Editing a minibinder against an archaeal DNA topoisomerase I

The binder covered a patch of archaeal DNA topoisomerase I made of helices bearing hydrophobic and acidic side chains, next to a loop carrying an asparagine and a tyrosine. Every structure and every effect on binding described here was computed rather than measured.

Target sequence: MSCKICGRRAKSEFCRRHEEAYKSILEVYREWQEAMSISWREYLEEIAKNPYSGRWVKDVASYLLSKSAAEEKR

Starting binder, 86 residues: MSKEEIIERIFEIMKRLKGKSGLKMVVAHVKLSDDFSESDKELIKRIVNAFENDDEPKAMIFLRELSKKDPEKLLEIFEYVLKLLQ

In silico complex, binder last:
Amino acid sequence: MSCKICGRRAKSEFCRRHEEAYKSILEVYREWQEAMSISWREYLEEIAKNPYSGRWVKDVASYLLSKSAAEEKR
Amino acid sequence: MSKEEIIERIFEIMKRLKGKSGLKMVVAHVKLSDDFSESDKELIKRIVNAFENDDEPKAMIFLRELSKKDPEKLLEIFEYVLKLLQ
């Protein structure tokens, strides 16, 4: 299979690095939501713009935001 | 800043963030960063956990161990979270 984000070899929807990033995003969401009363979409937007977010998590956040936008327009 | 000055500033910020979810936000930013190895992330979690449990001496020991490498990136995250939550 090919990673939906980068096209590298993947055993699932994402390659190893993007899968690890996705898991980190899910794990960290609970902490951010508690601290800031932030929605899932707002959280992803913050990851994408945050200067301390890593490249792999920014890739995943941007992918998820673009996927959600496409679904809303249907 | 010298390493000692960085360590003292981090410790001061930790005091200001305690009890406000701020230390959890620091750990969250570290988890999402590319700038830390898995061992560094674990050590940072130990620093924060010790501090949250009122064990400041243990927190300082772990912080000094981490700072043998390069504490500047960690300080930047502490400063950012402090600013974010003010």
């Amino acid at each position: 299979m090919s990673c939906k984000i980068c096209g590298r070899r993947a055993k699932s929807e994402f390659c190893r690095r993007h899968e690890e990033a996705y898991k980190s995003i899910l794990e960290v969401y609970r902490e951010w939501q508690e601290a800031m009363s932030i929605s899932w979409r707002e959280y992803l937007e913050e990851i994408a713009k945050n200067p301390y977010s890593g490249r792999w998590v920014k890739d995943v956040a941007s992918y998820l935001l673009s996927k959600s936008a496409a679904e809303e327009k249907r | 800043m010298s390493k000692e000055e960085i360590i003292e500033r981090i410790f001061e910020i930790m005091k200001r963030l305690k009890g406000k979810s701020g230390l959890k936000m620091v750990v969250a930013h570290v988890k999402l960063s590319d700038d830390f190895s898995e061992s560094d992330k674990e050590l940072i979690k130990r620093i924060v956990n010790a501090f949250e449990n009122d064990d400041e001496p243990k927190a300082m020991i772990f912080l000094r161990e981490l700072s043998k490498k390069d504490p500047e990136k960690l300080l930047e995250i502490f400063e950012y979270v402090l600013k974010l939550l003010q």

In the starting model, binder helix 2 laid M25 against target W32, A35 and M36, and set L32 among target S24, I25, V28, I47 and V57. Binder helix 5 met the target loop around Y52. Each variant was made from the best design so far, the incumbent, and all edits were to the binder.

E72I replaced a helix 5 glutamate that had no lasting contact with the target. The prediction was essentially unchanged. Isoleucine made no contact either, probably because the position lay outside the interface, and the edit was not kept.

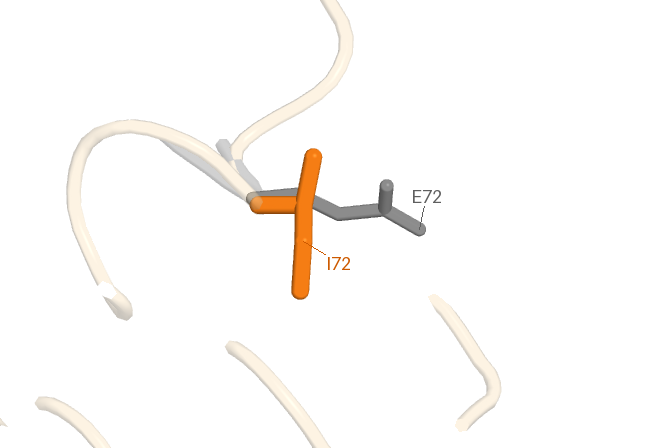
E72I, with the old side chain gray and the new one orange; target residues, blue in close-ups, are too distant to appear. Throughout, dashed lines are the polar contacts of just the one model drawn; some don't hold up in repeat predictions, and the text doesn't count them.

S33R+D34N changed the loop after helix 2, where S33 grazed target Y52 and G54, and D34 rested on G54 and hydrogen-bonded to the backbone of target R55. The variant came out far behind in the prediction. R33 lay against Y52, but N34 lacked the hydrogen bond, and contacts shifted elsewhere. Losing aspartate, a good acceptor for backbone amides, may have mattered, though the edits were not separated.

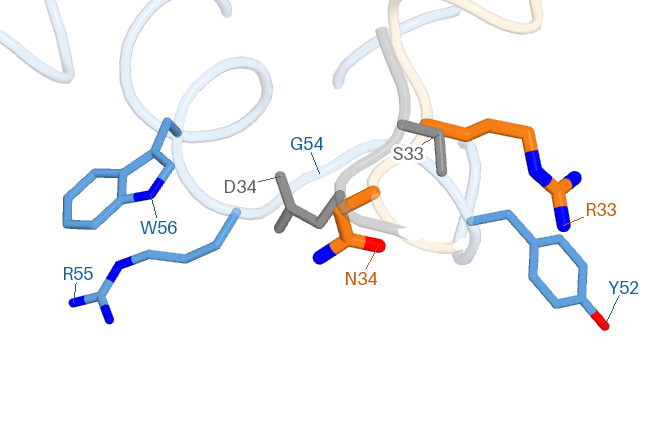
S33R+D34N beside target Y52, G54, R55 and W56.

Y80M replaced a helix 5 tyrosine that hydrogen-bonded to target E46 and lay against N50, P51 and Y52. The modelled interaction got much weaker. Methionine only brushed N50 and Y52, suggesting that a flexible, nonpolar chain could not stand in for a flat ring with a polar group.

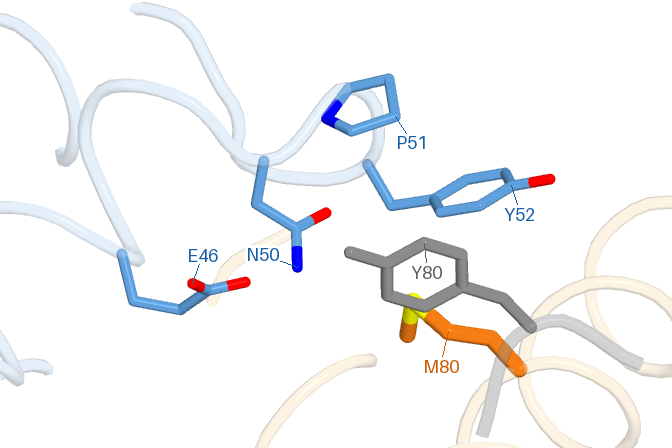
Y80M with target E46, N50, P51 and Y52.

D34G+Y80E altered both the aspartate at target G54 and R55 and the tyrosine at target E46, N50, P51 and Y52. This pair fell far behind in the prediction. The binder could not be placed reliably, so no new contacts could be read; removing two hydrogen-bonding side chains at once was a plausible cause.

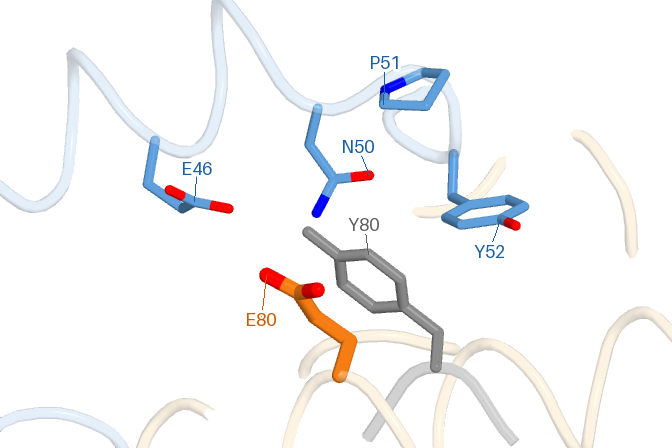
Y80E with target E46, N50, P51 and Y52.

Y80H exchanged the same tyrosine, with its bond to target E46 and its loop contacts, for histidine. The modelled interaction got stronger, and this variant became the incumbent. H80 hydrogen-bonded to target N50 and stayed against Y52, while target E31 gained a contact with binder K24 and lost its salt bridge to binder K31. Unlike methionine or glutamate, histidine preserved a polar aromatic ring, and its smaller size perhaps suited the loop better than tyrosine.

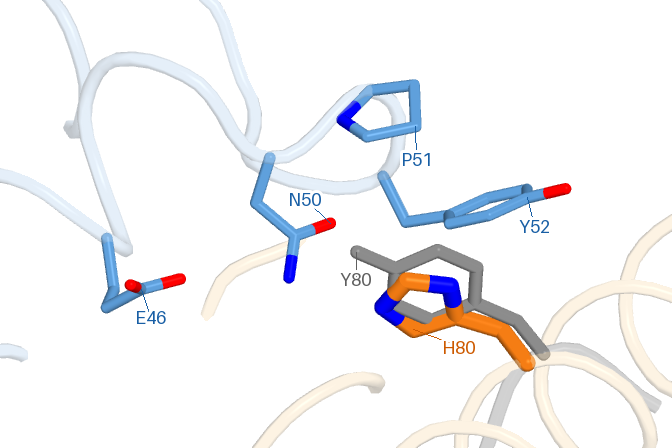
Y80H with target E46, N50, P51 and Y52.

P57S+L85F combined an edit in helix 4, at a proline without target contacts, with one in helix 5, at a leucine that lightly touched target A35 and M36. The prediction put it far behind the incumbent. Neither new residue held a contact, and binder K24, A28 and L84 lost theirs, despite gains at K31 and L32. The binder seemed to have shifted, but this variant alone could not show which edit was responsible.

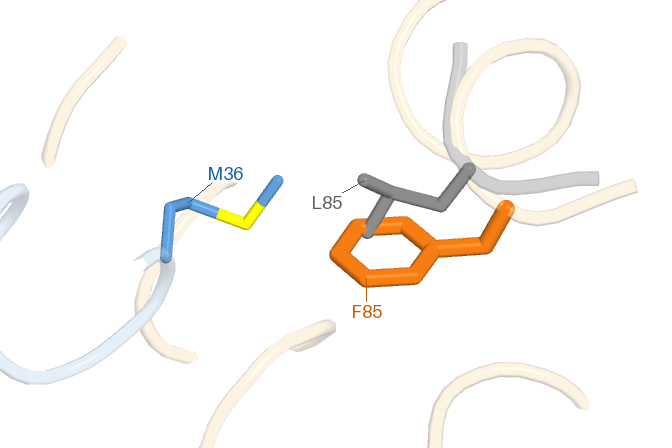
L85F near target M36, with the old binder laid onto the new pose.

L32F+L85V shrank that leucine beside target A35 and M36 and enlarged L32, which sat in the largely hydrophobic pocket around target I25, V28 and V57. The result was a weaker modelled interaction. F32 kept the same neighbours and the backbone hydrogen bond to target G54, whereas V85 made no contact and binder L84 lost target M36. Either crowding in the pocket or looser packing at the end of helix 5 could have been the cause.

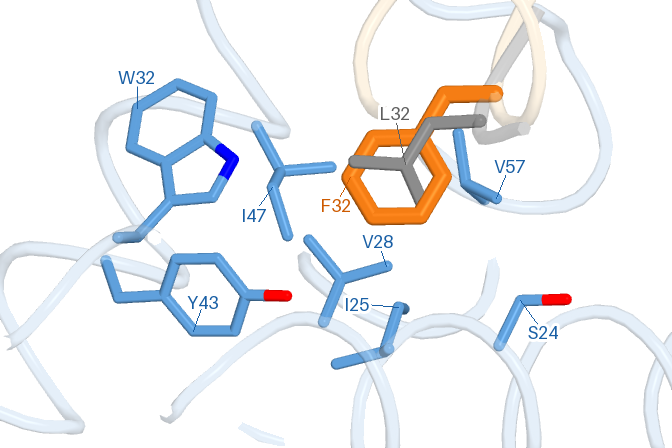
L32F among target S24, I25, V28, W32, Y43, I47 and V57.

A28P+L32P put prolines into helix 2, where A28 touched target V28 and L32 occupied the pocket. It came out far behind in the prediction, with no trustworthy binding arrangement. Proline lacks the amide hydrogen that helical bonding requires, so the helix was probably distorted.

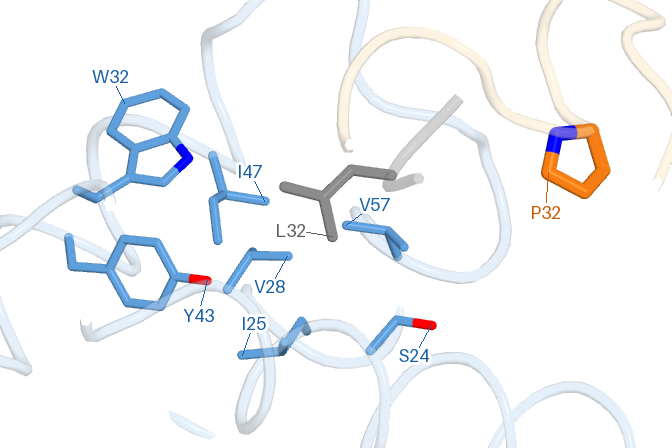
L32P laid onto the earlier design's pose, near target I25, V28, I47 and V57.

K45E+L84M reversed a charge on helix 3 that had no target partner and replaced a helix 5 leucine resting on target M36. The variant came out ahead in the prediction, so the incumbent now carried K45E+Y80H+L84M. E45 made no contact, while M84 kept M36 and also reached target W32. Methionine's longer, flexible chain packs well against aromatic rings, making it the likelier contributor, although neither edit was tested alone.

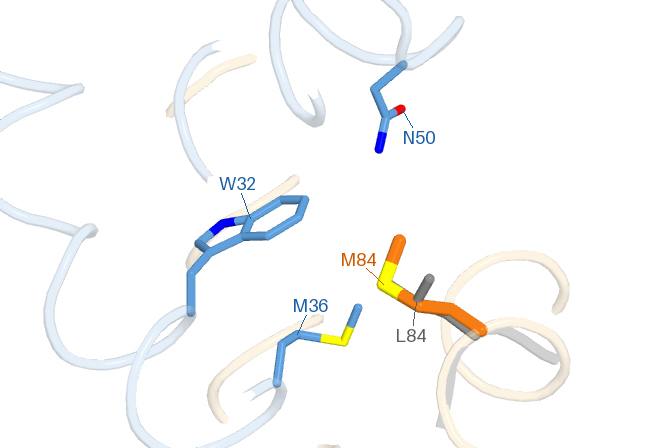
L84M with target W32, M36 and N50.

D54G+L85F changed a loop aspartate with no target contact and the leucine skirting target A35 and M36. The modelled interaction became much weaker. G54 contacted nothing on the target, F85 only grazed A35, and binder L32 picked up target I47. These contacts did not explain the loss, but L85F had now appeared in two large setbacks.

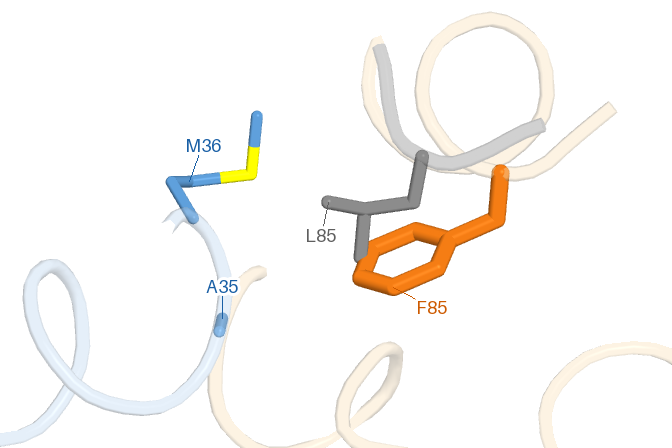
L85F, from D54G+L85F, beside target A35 and M36.

L85F was then made alone, at the same light contact with target A35 and M36. It too landed far behind in the prediction, showing that this edit was sufficient. F85 had no stable target contact, and binder L32 again gained target I47. The bulky ring may have disturbed how helix 5 sat, though the contacts gave no clear mechanism.

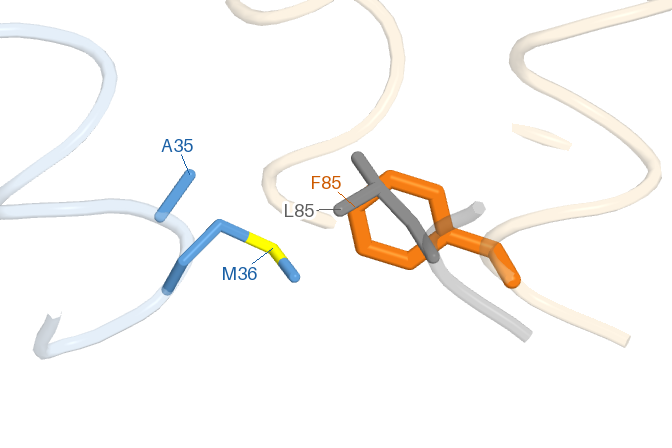
L85F alone beside target A35 and M36.

D70N+L85F paired that edit near target A35 and M36 with neutralizing a loop aspartate outside the interface. Again the modelled interaction was much weaker. Neither new residue engaged the target, binder K24 and A28 lost their contacts, and H80 lost its bond to target N50. L85F could account for the outcome, and D70N did not rescue it.

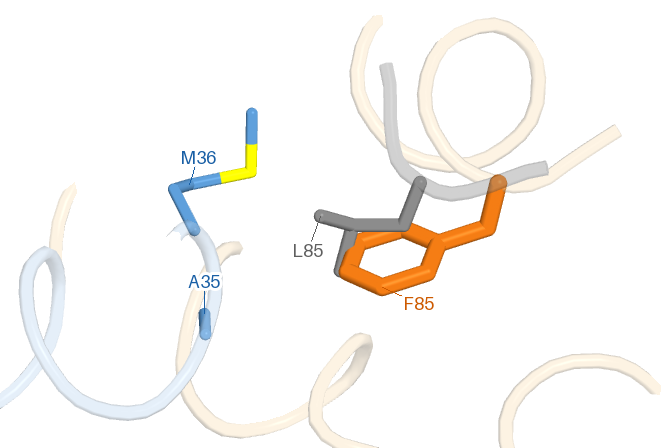
L85F, from D70N+L85F, beside target A35 and M36.

P71L+L85F edited both ends of helix 5, a proline clear of the target and the leucine bordering target A35 and M36. The pair trailed far behind in the prediction. Neither L71 nor F85 held a target contact, and the resemblance to L85F alone pointed to the phenylalanine.

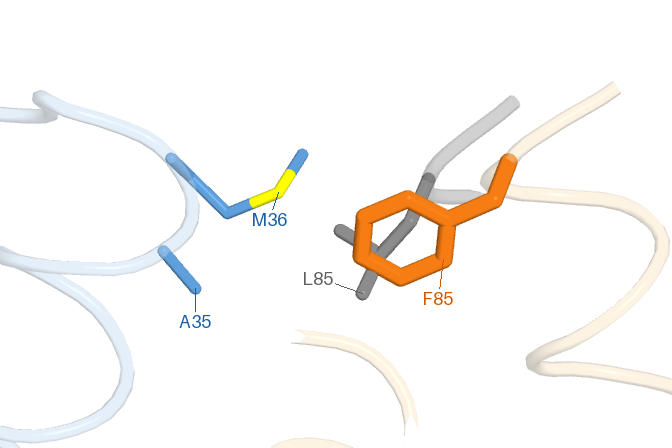
L85F, from P71L+L85F, beside target A35 and M36.

E76K reversed the charge of a helix 5 glutamate lying against target Y52. The modelled interaction got weaker. K76 still touched Y52, so no lost contact explained the result; the position may have favored a negative charge.

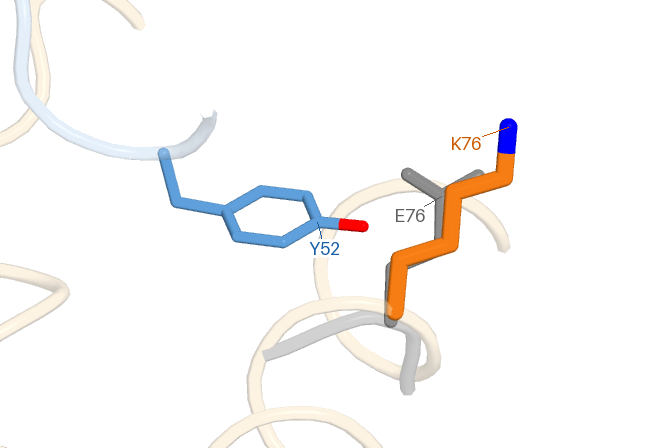
E76K against target Y52.

L32Y+D34E enlarged the leucine among target S24, I25, V28 and V57 and lengthened the aspartate bonded to the backbone of target R55. The variant finished far behind in the prediction, and its placement was too uncertain to assign contacts. Tyrosine may have been too large and polar for the pocket, or glutamate too long for the hydrogen bond.

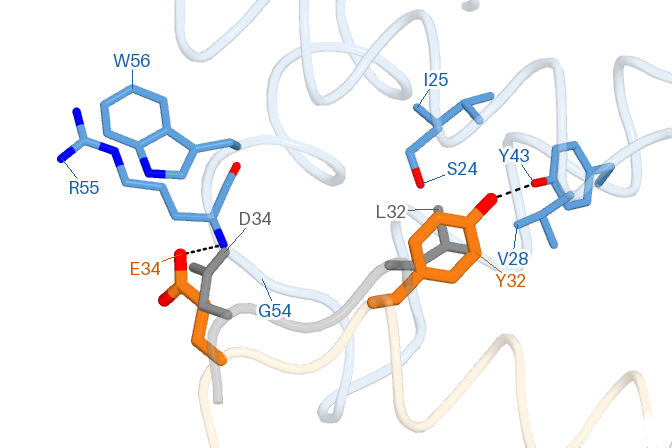
L32Y+D34E with target S24, I25, V28, Y43, G54, R55 and W56.

E8K+P71L changed residues in helices 1 and 5, neither in regular contact with the target. It came out about level in the prediction, and the incumbent stayed. The new side chains also lay clear of the target, supporting the inference that P71L had mattered little in P71L+L85F.

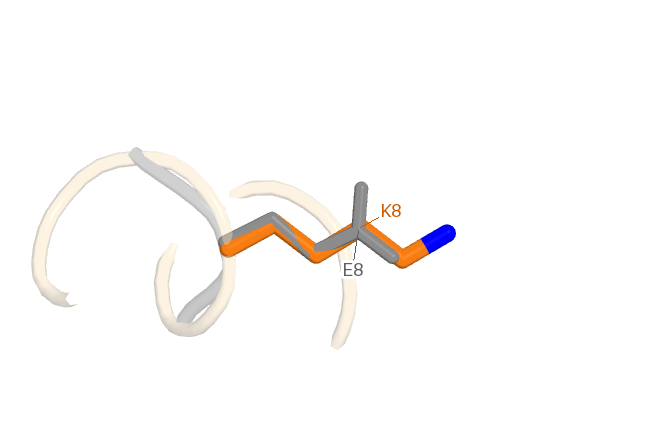
E8K, with no target residue near enough to be drawn.

K31R+E76L replaced a helix 2 lysine, which formed a salt bridge with target E27 and touched V28, and the glutamate against target Y52. The modelled interaction weakened sharply. R31 kept the salt bridge and V28, and L76 still met Y52, so the contacts offered little explanation. Both substitutions at position 76 removed a negative charge, a possible common cause, but K31R could also have contributed.

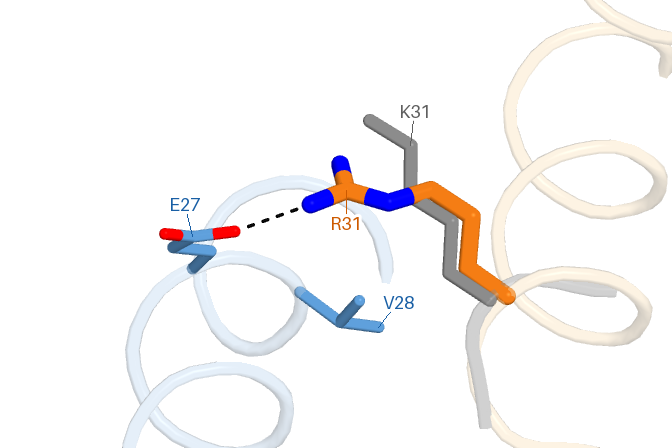
K31R with target E27 and V28.

The best design overall carried K45E+Y80H+L84M. It came out far ahead of the start in the prediction, with a confidently modelled interface.

Final sequence: MSKEEIIERIFEIMKRLKGKSGLKMVVAHVKLSDDFSESDKELIERIVNAFENDDEPKAMIFLRELSKKDPEKLLEIFEHVLKMLQ

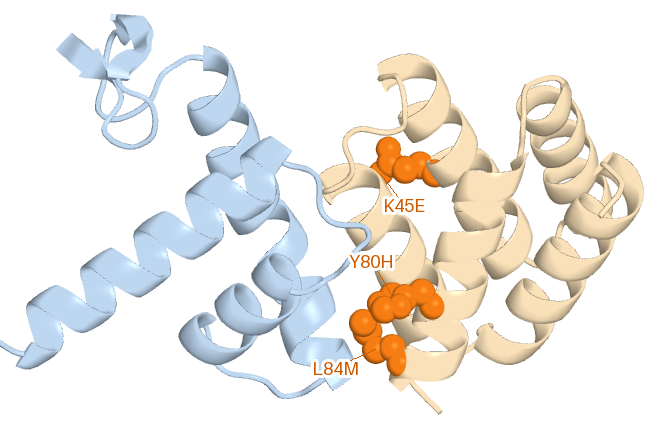
The final complex, with the target pale blue, the binder pale orange and side chains that differ from the start as orange spheres.

Against this target, the predictions favored hydrophobic packing on the helices and precise polar contacts along the loop. On the helices, that meant binder M25 and M84 over target W32 and M36, a leucine at binder 32 among target I25, V28 and V57, and binder K31 paired with target E27. Along the loop, it meant binder D34 bonding to the target R55 backbone, histidines at binder 29 and 80 bonding to target N50, and binder K73, E76, I77 and H80 around target Y52. Single edits argued against methionine at 80, lysine at 76 and phenylalanine at 85, even though the leucine there scarcely met the target. Less certainly, because the edits came in pairs, the predictions also disfavored prolines in helix 2, aromatic rings at 32 and replacing the aspartate at 34.